The target is a DUF4926 domain-containing protein from Desulfosporosinus acididurans, and the sequence used may cover only one domain of it. The binding site lies mostly on β-strands, with some adjoining loops, and mixes hydrophobic side chains with acidic ones.

Target sequence: MGIREFDVVEITKDVVVKSDGVVITYAPGTRAAVLEVFQPPLRYLIEFVSSDGSDVNQALVGPLDVKLVQ

Starting design, a 75-residue minibinder: SELERRGERLMRRIREYVEYGGDRAAMISNIRYVLLRLISEGNLSLLREMLEFLREVAPELAENFPDFYEYVKQN

Computed backbone of the complex, before any changes:
């Protein structure tokens, strides 16, 4: 019905990740893989997918922060 | 168990990927996450099963996980 594990999503808002003291902001439209679905409350662990194989980062986001990709 | 059911769902998604395509990077991310979970929980039996499945069904994807094949060989 909604977003499930293993789905591909796009973020709809900026998502800020801090890794090793480096702050990275992912812009809306960035694609991510849904690694896990948590509830309650409904939250998604996502991993940003990079076409160039750079460092991958994970974020915990809410349902309003992502949308399903066709 | 929950992890076993999750592994079954992942195997179905891998078959769908092979048949219909999809986002390769996302598929690799999901496979790696589940394989790491299996190692963390000590489920070597299912880990071996999933790695065998991957080689049989999606050998191109399996090429991305040589470290996991090495791990099961040594354990």
């Amino acid at each position: 019905m909604g977003i499930r594990e293993f789905d591909v999503v796009e973020i709809t808002k900026d998502v800020v990740v801090k890794s090793d003291g480096v702050v990275i902001t992912y812009a809306p439209g960035t694609r991510a893989a849904v690694l896990e679905v948590f509830q309650p409350p409904l939250r998604y662990l996502i991993e940003f997918v990079s076409s160039d194989g750079s460092d991958v980062n994970q974020a915990l986001v809410g349902p309003l922060d992502v949308k399903l990709v066709q | 168990s929950e992890l076993e059911r999750r592994g079954e769902r992942l195997m179905r998604r891998i078959r769908e990927y092979v048949e219909y395509g999809g986002d390769r990077a996302a598929m690799i991310s999901n496979i790696r996450y589940v394989l790491l979970r299996l190692i963390s929980e000590g489920n070597l039996s299912l880990l071996r099963e999933m790695l065998e499945f991957l080689r049989e069904v999606a050998p191109e994807l399996a090429e991305n996980f040589p470290d996991f094949y090495e791990y099961v060989k040594q354990n």

The binder meets the site with two helices. Helix 1 faces target E5 and F6, while helix 2 lies across target F6, A33, L35, E36, L45 and V49. Nothing here is measured in a laboratory; structures and outcomes alike are computed. Each variant is made from the best design so far, the incumbent, and compared with it.

Following R6->Y, the target is predicted to be bound worse than by the starting design. In helix 1, R6 rests against target E5, F6 and E36 and forms salt bridges with both glutamates. The variant has no reliably modelled pose, but a neutral tyrosine cannot replace those charge pairs, which probably explains the loss.

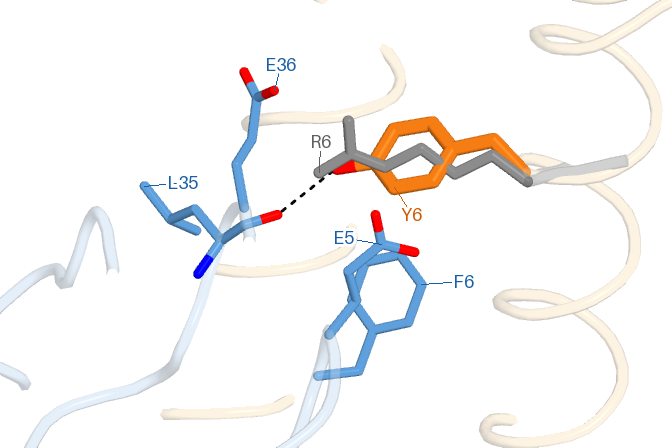
R6->Y beside target E5, F6, L35 and E36, with the old side chain gray, the new one orange and target residues blue. In every panel, a dashed line is a polar contact in that particular model; some don't hold up in repeat predictions, and the text doesn't count them.

Variant R9->L has far lower predicted affinity than the incumbent. R9, about one turn further along helix 1, forms a salt bridge with target E5. Leucine offers that carboxylate neither a charge nor a hydrogen bond, a plausible reason why the binder can no longer be placed with confidence.

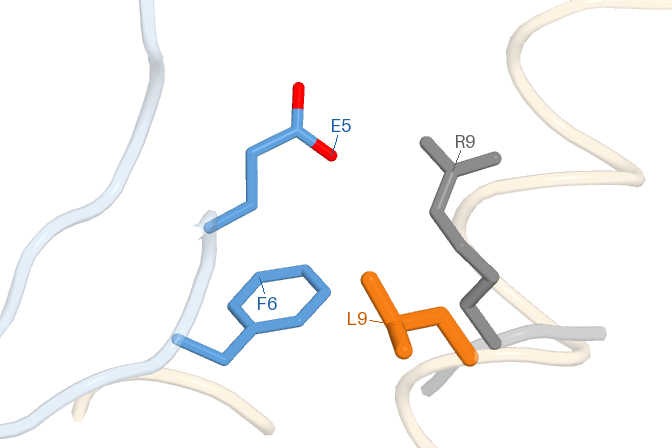
R9->L, shown with target E5 and F6.

With R9->Q, the binder is expected to grip the target far worse. Glutamine is polar but cannot reproduce the salt bridge to target E5, and again no dependable pose emerges. Polarity alone appears insufficient here.

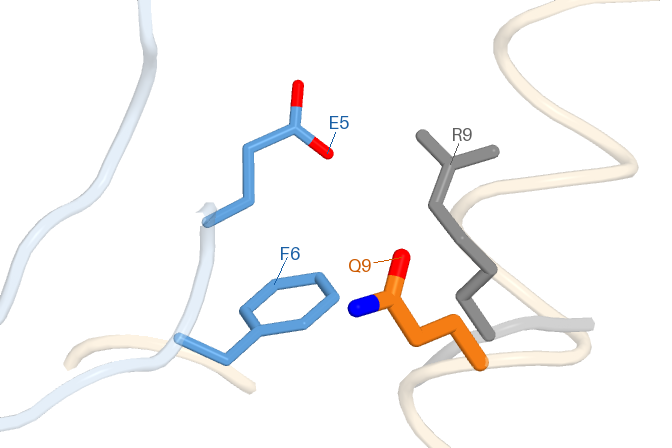
R9->Q, shown with target E5 and F6.

Carrying S29->A, the binder is improved in predicted binding and becomes the incumbent. In helix 2, serine only grazes target A33, L35, E47 and V49, and alanine stays in light contact with the first three. Binder R13 also loses a hydrogen bond to the backbone of target E5. The contacts show no obvious gain, though a methyl group may suit this partly hydrophobic surface, and the helix itself, better than a hydroxyl-bearing side chain.

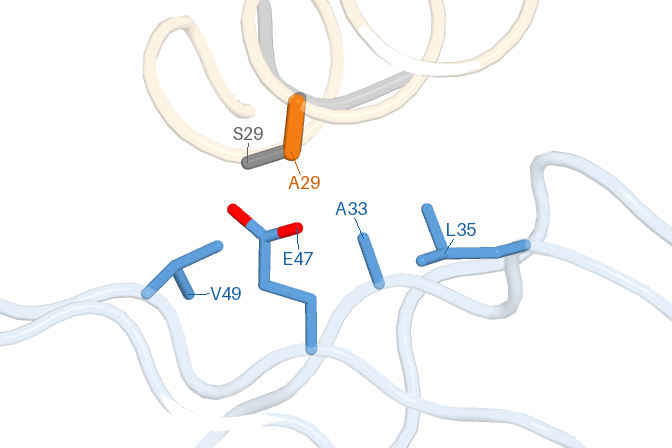
S29->A near target A33, L35, E47 and V49.

R6->Y is evaluated again, now alongside A29, and the computed call is strongly unfavorable. Tyrosine lies against target E5 and F6 and hydrogen-bonds to the backbone of target L35, but the salt bridges to target E5 and E36 are gone. Elsewhere, binder V34 gains contact with target F6 and binder A26 loses contact with target A33. The new interactions apparently do not compensate for the missing charge.

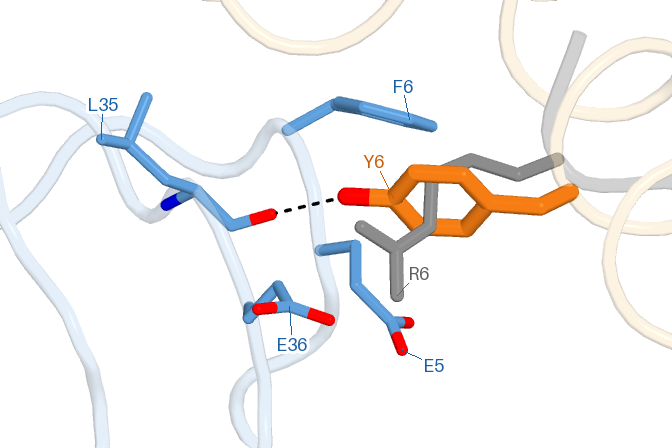
R6->Y among target E5, F6, L35 and E36.

Following A25->P, the target is predicted to be bound about as well as by the incumbent. Both residues contact target V49. Proline is often tolerated near the start of a helix, which may be why helix 2 accepts it here. The mutation is not carried forward.

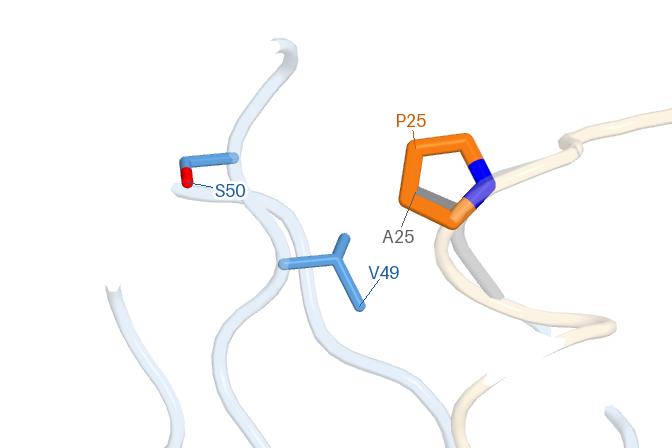
A25->P beside target V49 and S50.

Variant A26->G has lower modelled affinity than the incumbent. In helix 2, A26 sits against target A33, whereas glycine only brushes target V8 and A33. Backbone hydrogen bonds to the target rearrange, and binder V34 gains contact with target F6. The likely costs are the lost methyl packing and a more flexible helix.

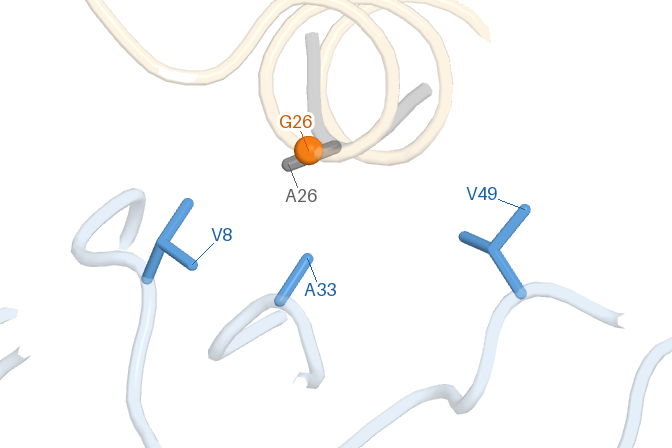
A26->G near target V8, A33 and V49.

With R6->P, the binder is predicted to hold the target far more weakly, and its pose is uncertain. Proline removes the charge that pairs with target E5 and E36, as tyrosine does, and may also distort helix 1.

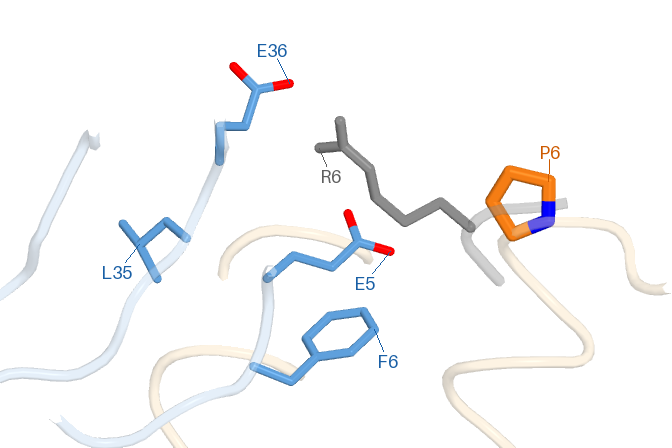
R6->P laid onto the earlier design's pose, with target E5, F6, L35 and E36.

Carrying R9->H, the binder is essentially unchanged in predicted binding, so R9 stays. Histidine replaces the salt bridge with a hydrogen bond to target E5 and lies against target E5 and F6. Meanwhile, binder R5 forms its own salt bridge with target E5, binder R13 regains its bond to that residue's backbone, and binder V34 reaches target F6. This compensation may explain why histidine fares better than leucine or glutamine, although those were tried without A29.

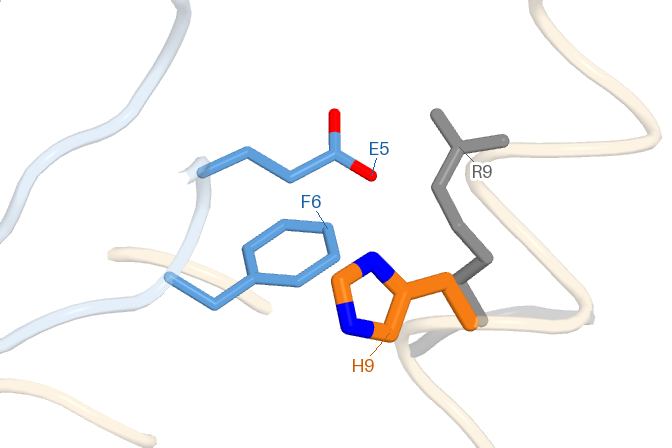
R9->H, shown with target E5 and F6.

For Y33->D, the predicted effect on binding is strongly unfavorable. This helix 2 tyrosine covers target L35, E36 and L45 and hydrogen-bonds to target E36. The variant yields no trustworthy pose, plausibly because aspartate both removes the ring and brings a negative charge close to a glutamate.

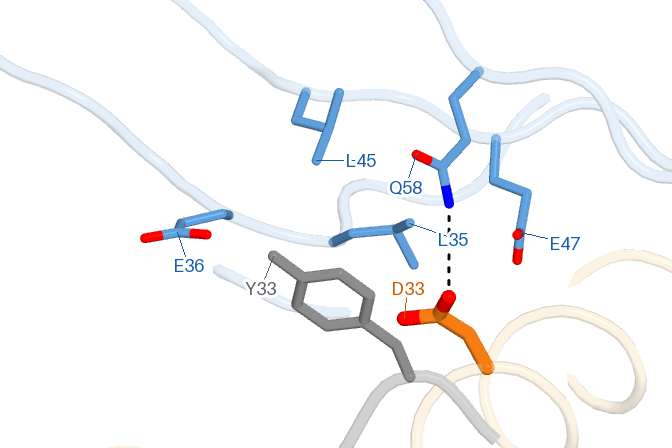
Y33->D among target L35, E36, L45, E47 and Q58.

Following L10->Q, the target is expected to be bound far worse than by the incumbent. L10, in helix 1, makes hydrophobic contact with target F6. The glutamine variant cannot be placed reliably, and its polar amide is presumably a poor partner for that ring.

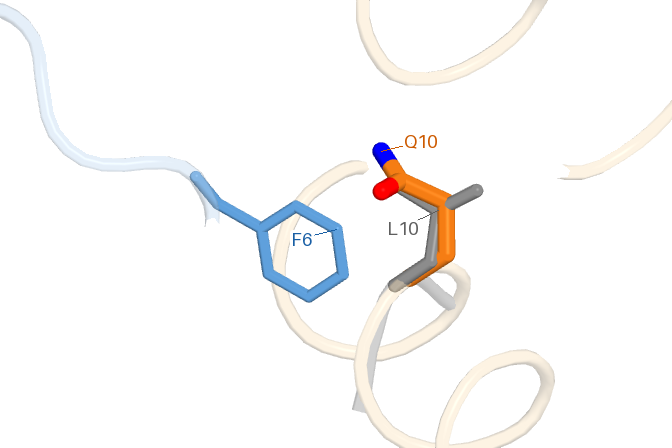
L10->Q laid onto the earlier design's pose, with target F6.

Variant N30->R has far lower computed affinity than the incumbent. N30 meets target F6 from helix 2, while the arginine variant has no well-defined pose. Although the site carries several acidic residues, this spot may be too enclosed and nonpolar for a charged side chain.

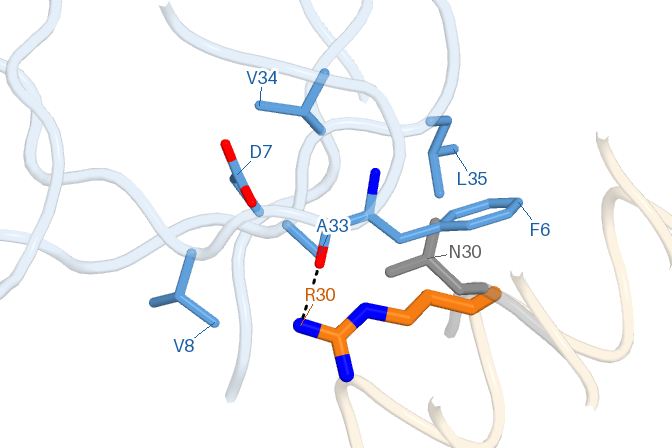
N30->R near target F6, D7, V8, A33, V34 and L35.

With I28->R, the binder is predicted to grip the target better, and the mutation joins A29 in the incumbent. I28, in helix 2, has no consistent target contact, and arginine only skims target G53 in a loop. Binder Y33 also stops packing against target E36. These contacts do not explain the gain; longer-range attraction to acidic residues such as target D52 is one possibility.

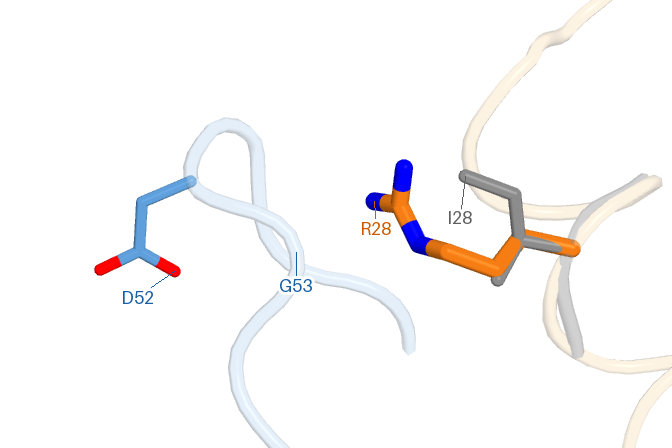
I28->R beside target D52 and G53.

Carrying A29->E, the binder is severely impaired in predicted binding. Alanine lightly touches target A33, L35 and E47, whereas glutamate leaves the complex without a reliable pose. It probably crowds a narrow space and is repelled by target E47.

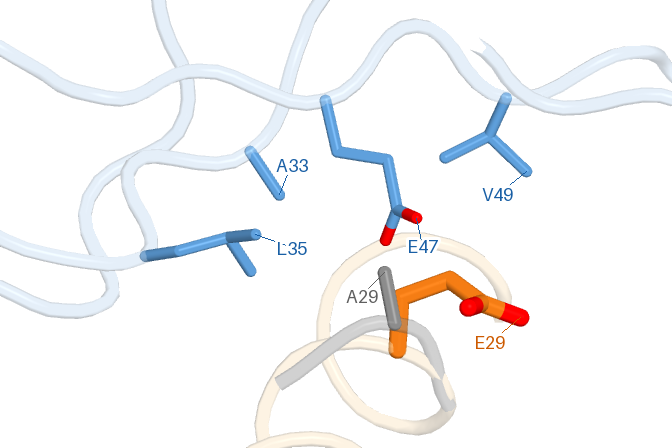
A29->E near target A33, L35, E47 and V49.

A26->I is evaluated next, and the computed call is strongly unfavorable. Isoleucine extends the contact from target A33 alone to target V8, A32, A33 and V49. Packing also shifts further away: binder R6 moves from target E36 to E5 and F6, and binder Y33 settles back onto target E36. The branched side chain may displace the binder, so that broader local contact gives a poorer overall fit.

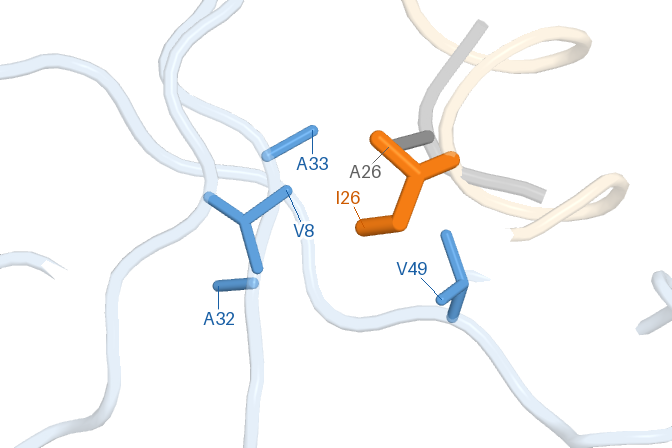
A26->I among target V8, A32, A33 and V49.

Following N30->F, the target is predicted to be bound far better than by the incumbent, and the mutation is kept with R28 and A29. Asparagine packs only against target F6, while phenylalanine spans target F6, D7 and A33. Binder V34 also gains contact with target F6, although binder R13 loses its salt bridge to target D7. The ring seems to fill a hydrophobic space, which suggests that arginine's difficulty here is its charge or shape more than its size.

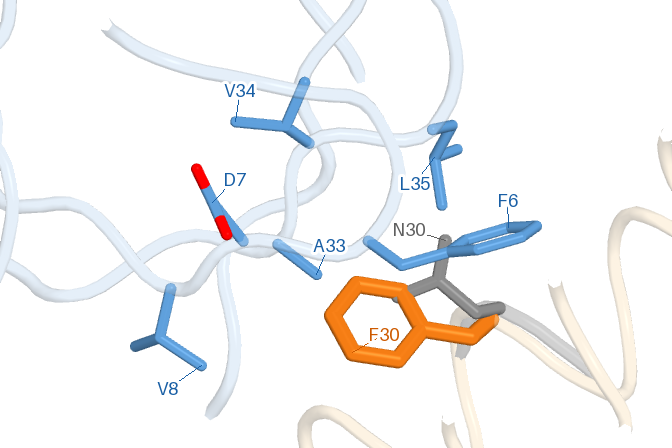
N30->F near target F6, D7, V8, A33, V34 and L35.

Variant L10->T has lower predicted affinity than the new incumbent. Threonine scarcely reaches target F6, which also loses its backbone hydrogen bond from binder R13 and its contact with binder V34. Binder F30 no longer meets target D7. Together with the glutamine result, this suggests that position 10 needs both reach and hydrophobicity to support the surrounding contacts.

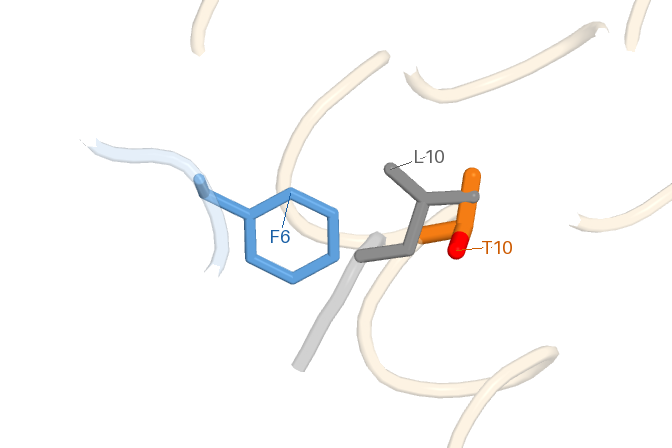
L10->T beside target F6.

With R13->I, the binder is expected to grip the target far worse. R13, in helix 1, lies against target F6 and hydrogen-bonds to its backbone. The variant gives no dependable pose. Because the salt bridge to target D7 is already absent in the incumbent, the loss more likely reflects isoleucine's shorter side chain, which cannot donate that hydrogen bond.

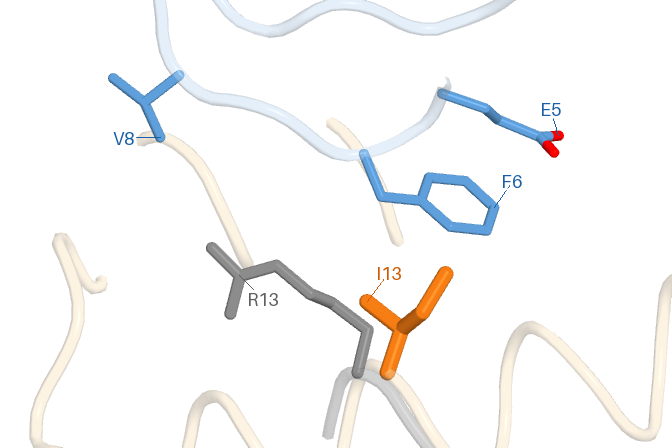
R13->I laid onto the earlier design's pose, with target E5, F6 and V8.

The best design overall is I28->R + S29->A + N30->F. It is predicted to bind far better than the starting design, and its interface is modelled with confidence.

Final sequence: SELERRGERLMRRIREYVEYGGDRAAMRAFIRYVLLRLISEGNLSLLREMLEFLREVAPELAENFPDFYEYVKQN

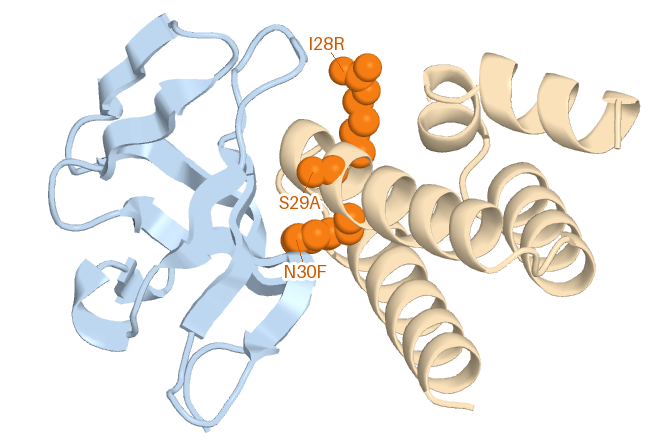
The final complex, with the target pale blue, the binder pale orange and the side chains that differ from the start as orange spheres.

The predictions favor a binder that surrounds target F6 with nonpolar surface and pairs the nearby glutamates with positive charges. Around target F6, they favor phenylalanine at binder position 30, leucine at 10 and an arginine at 13 that reaches the target backbone, with binder V34 adding to the packing. Binder R6 pairs with target E5 and E36, and binder R9 with target E5; histidine is the only tested substitute that position 9 tolerates. Binder Y33 supplies both a ring over target L35 and L45 and a hydrogen bond to target E36. The final model also pairs binder D23, R32 and R37 with target R31, E47 and E36, respectively, although no variant tests these salt bridges.

Where helix 2 passes close to target A33, the predictions favor alanine at binder positions 26 and 29. Position 25 accepts alanine or proline, and arginine is preferred to isoleucine at the peripheral position 28. The substitutions to avoid are tyrosine or proline at 6, leucine or glutamine at 9, polar residues at 10, isoleucine at 13, glycine or a bulky branched residue at 26, acidic residues at 29 or 33, and arginine at 30.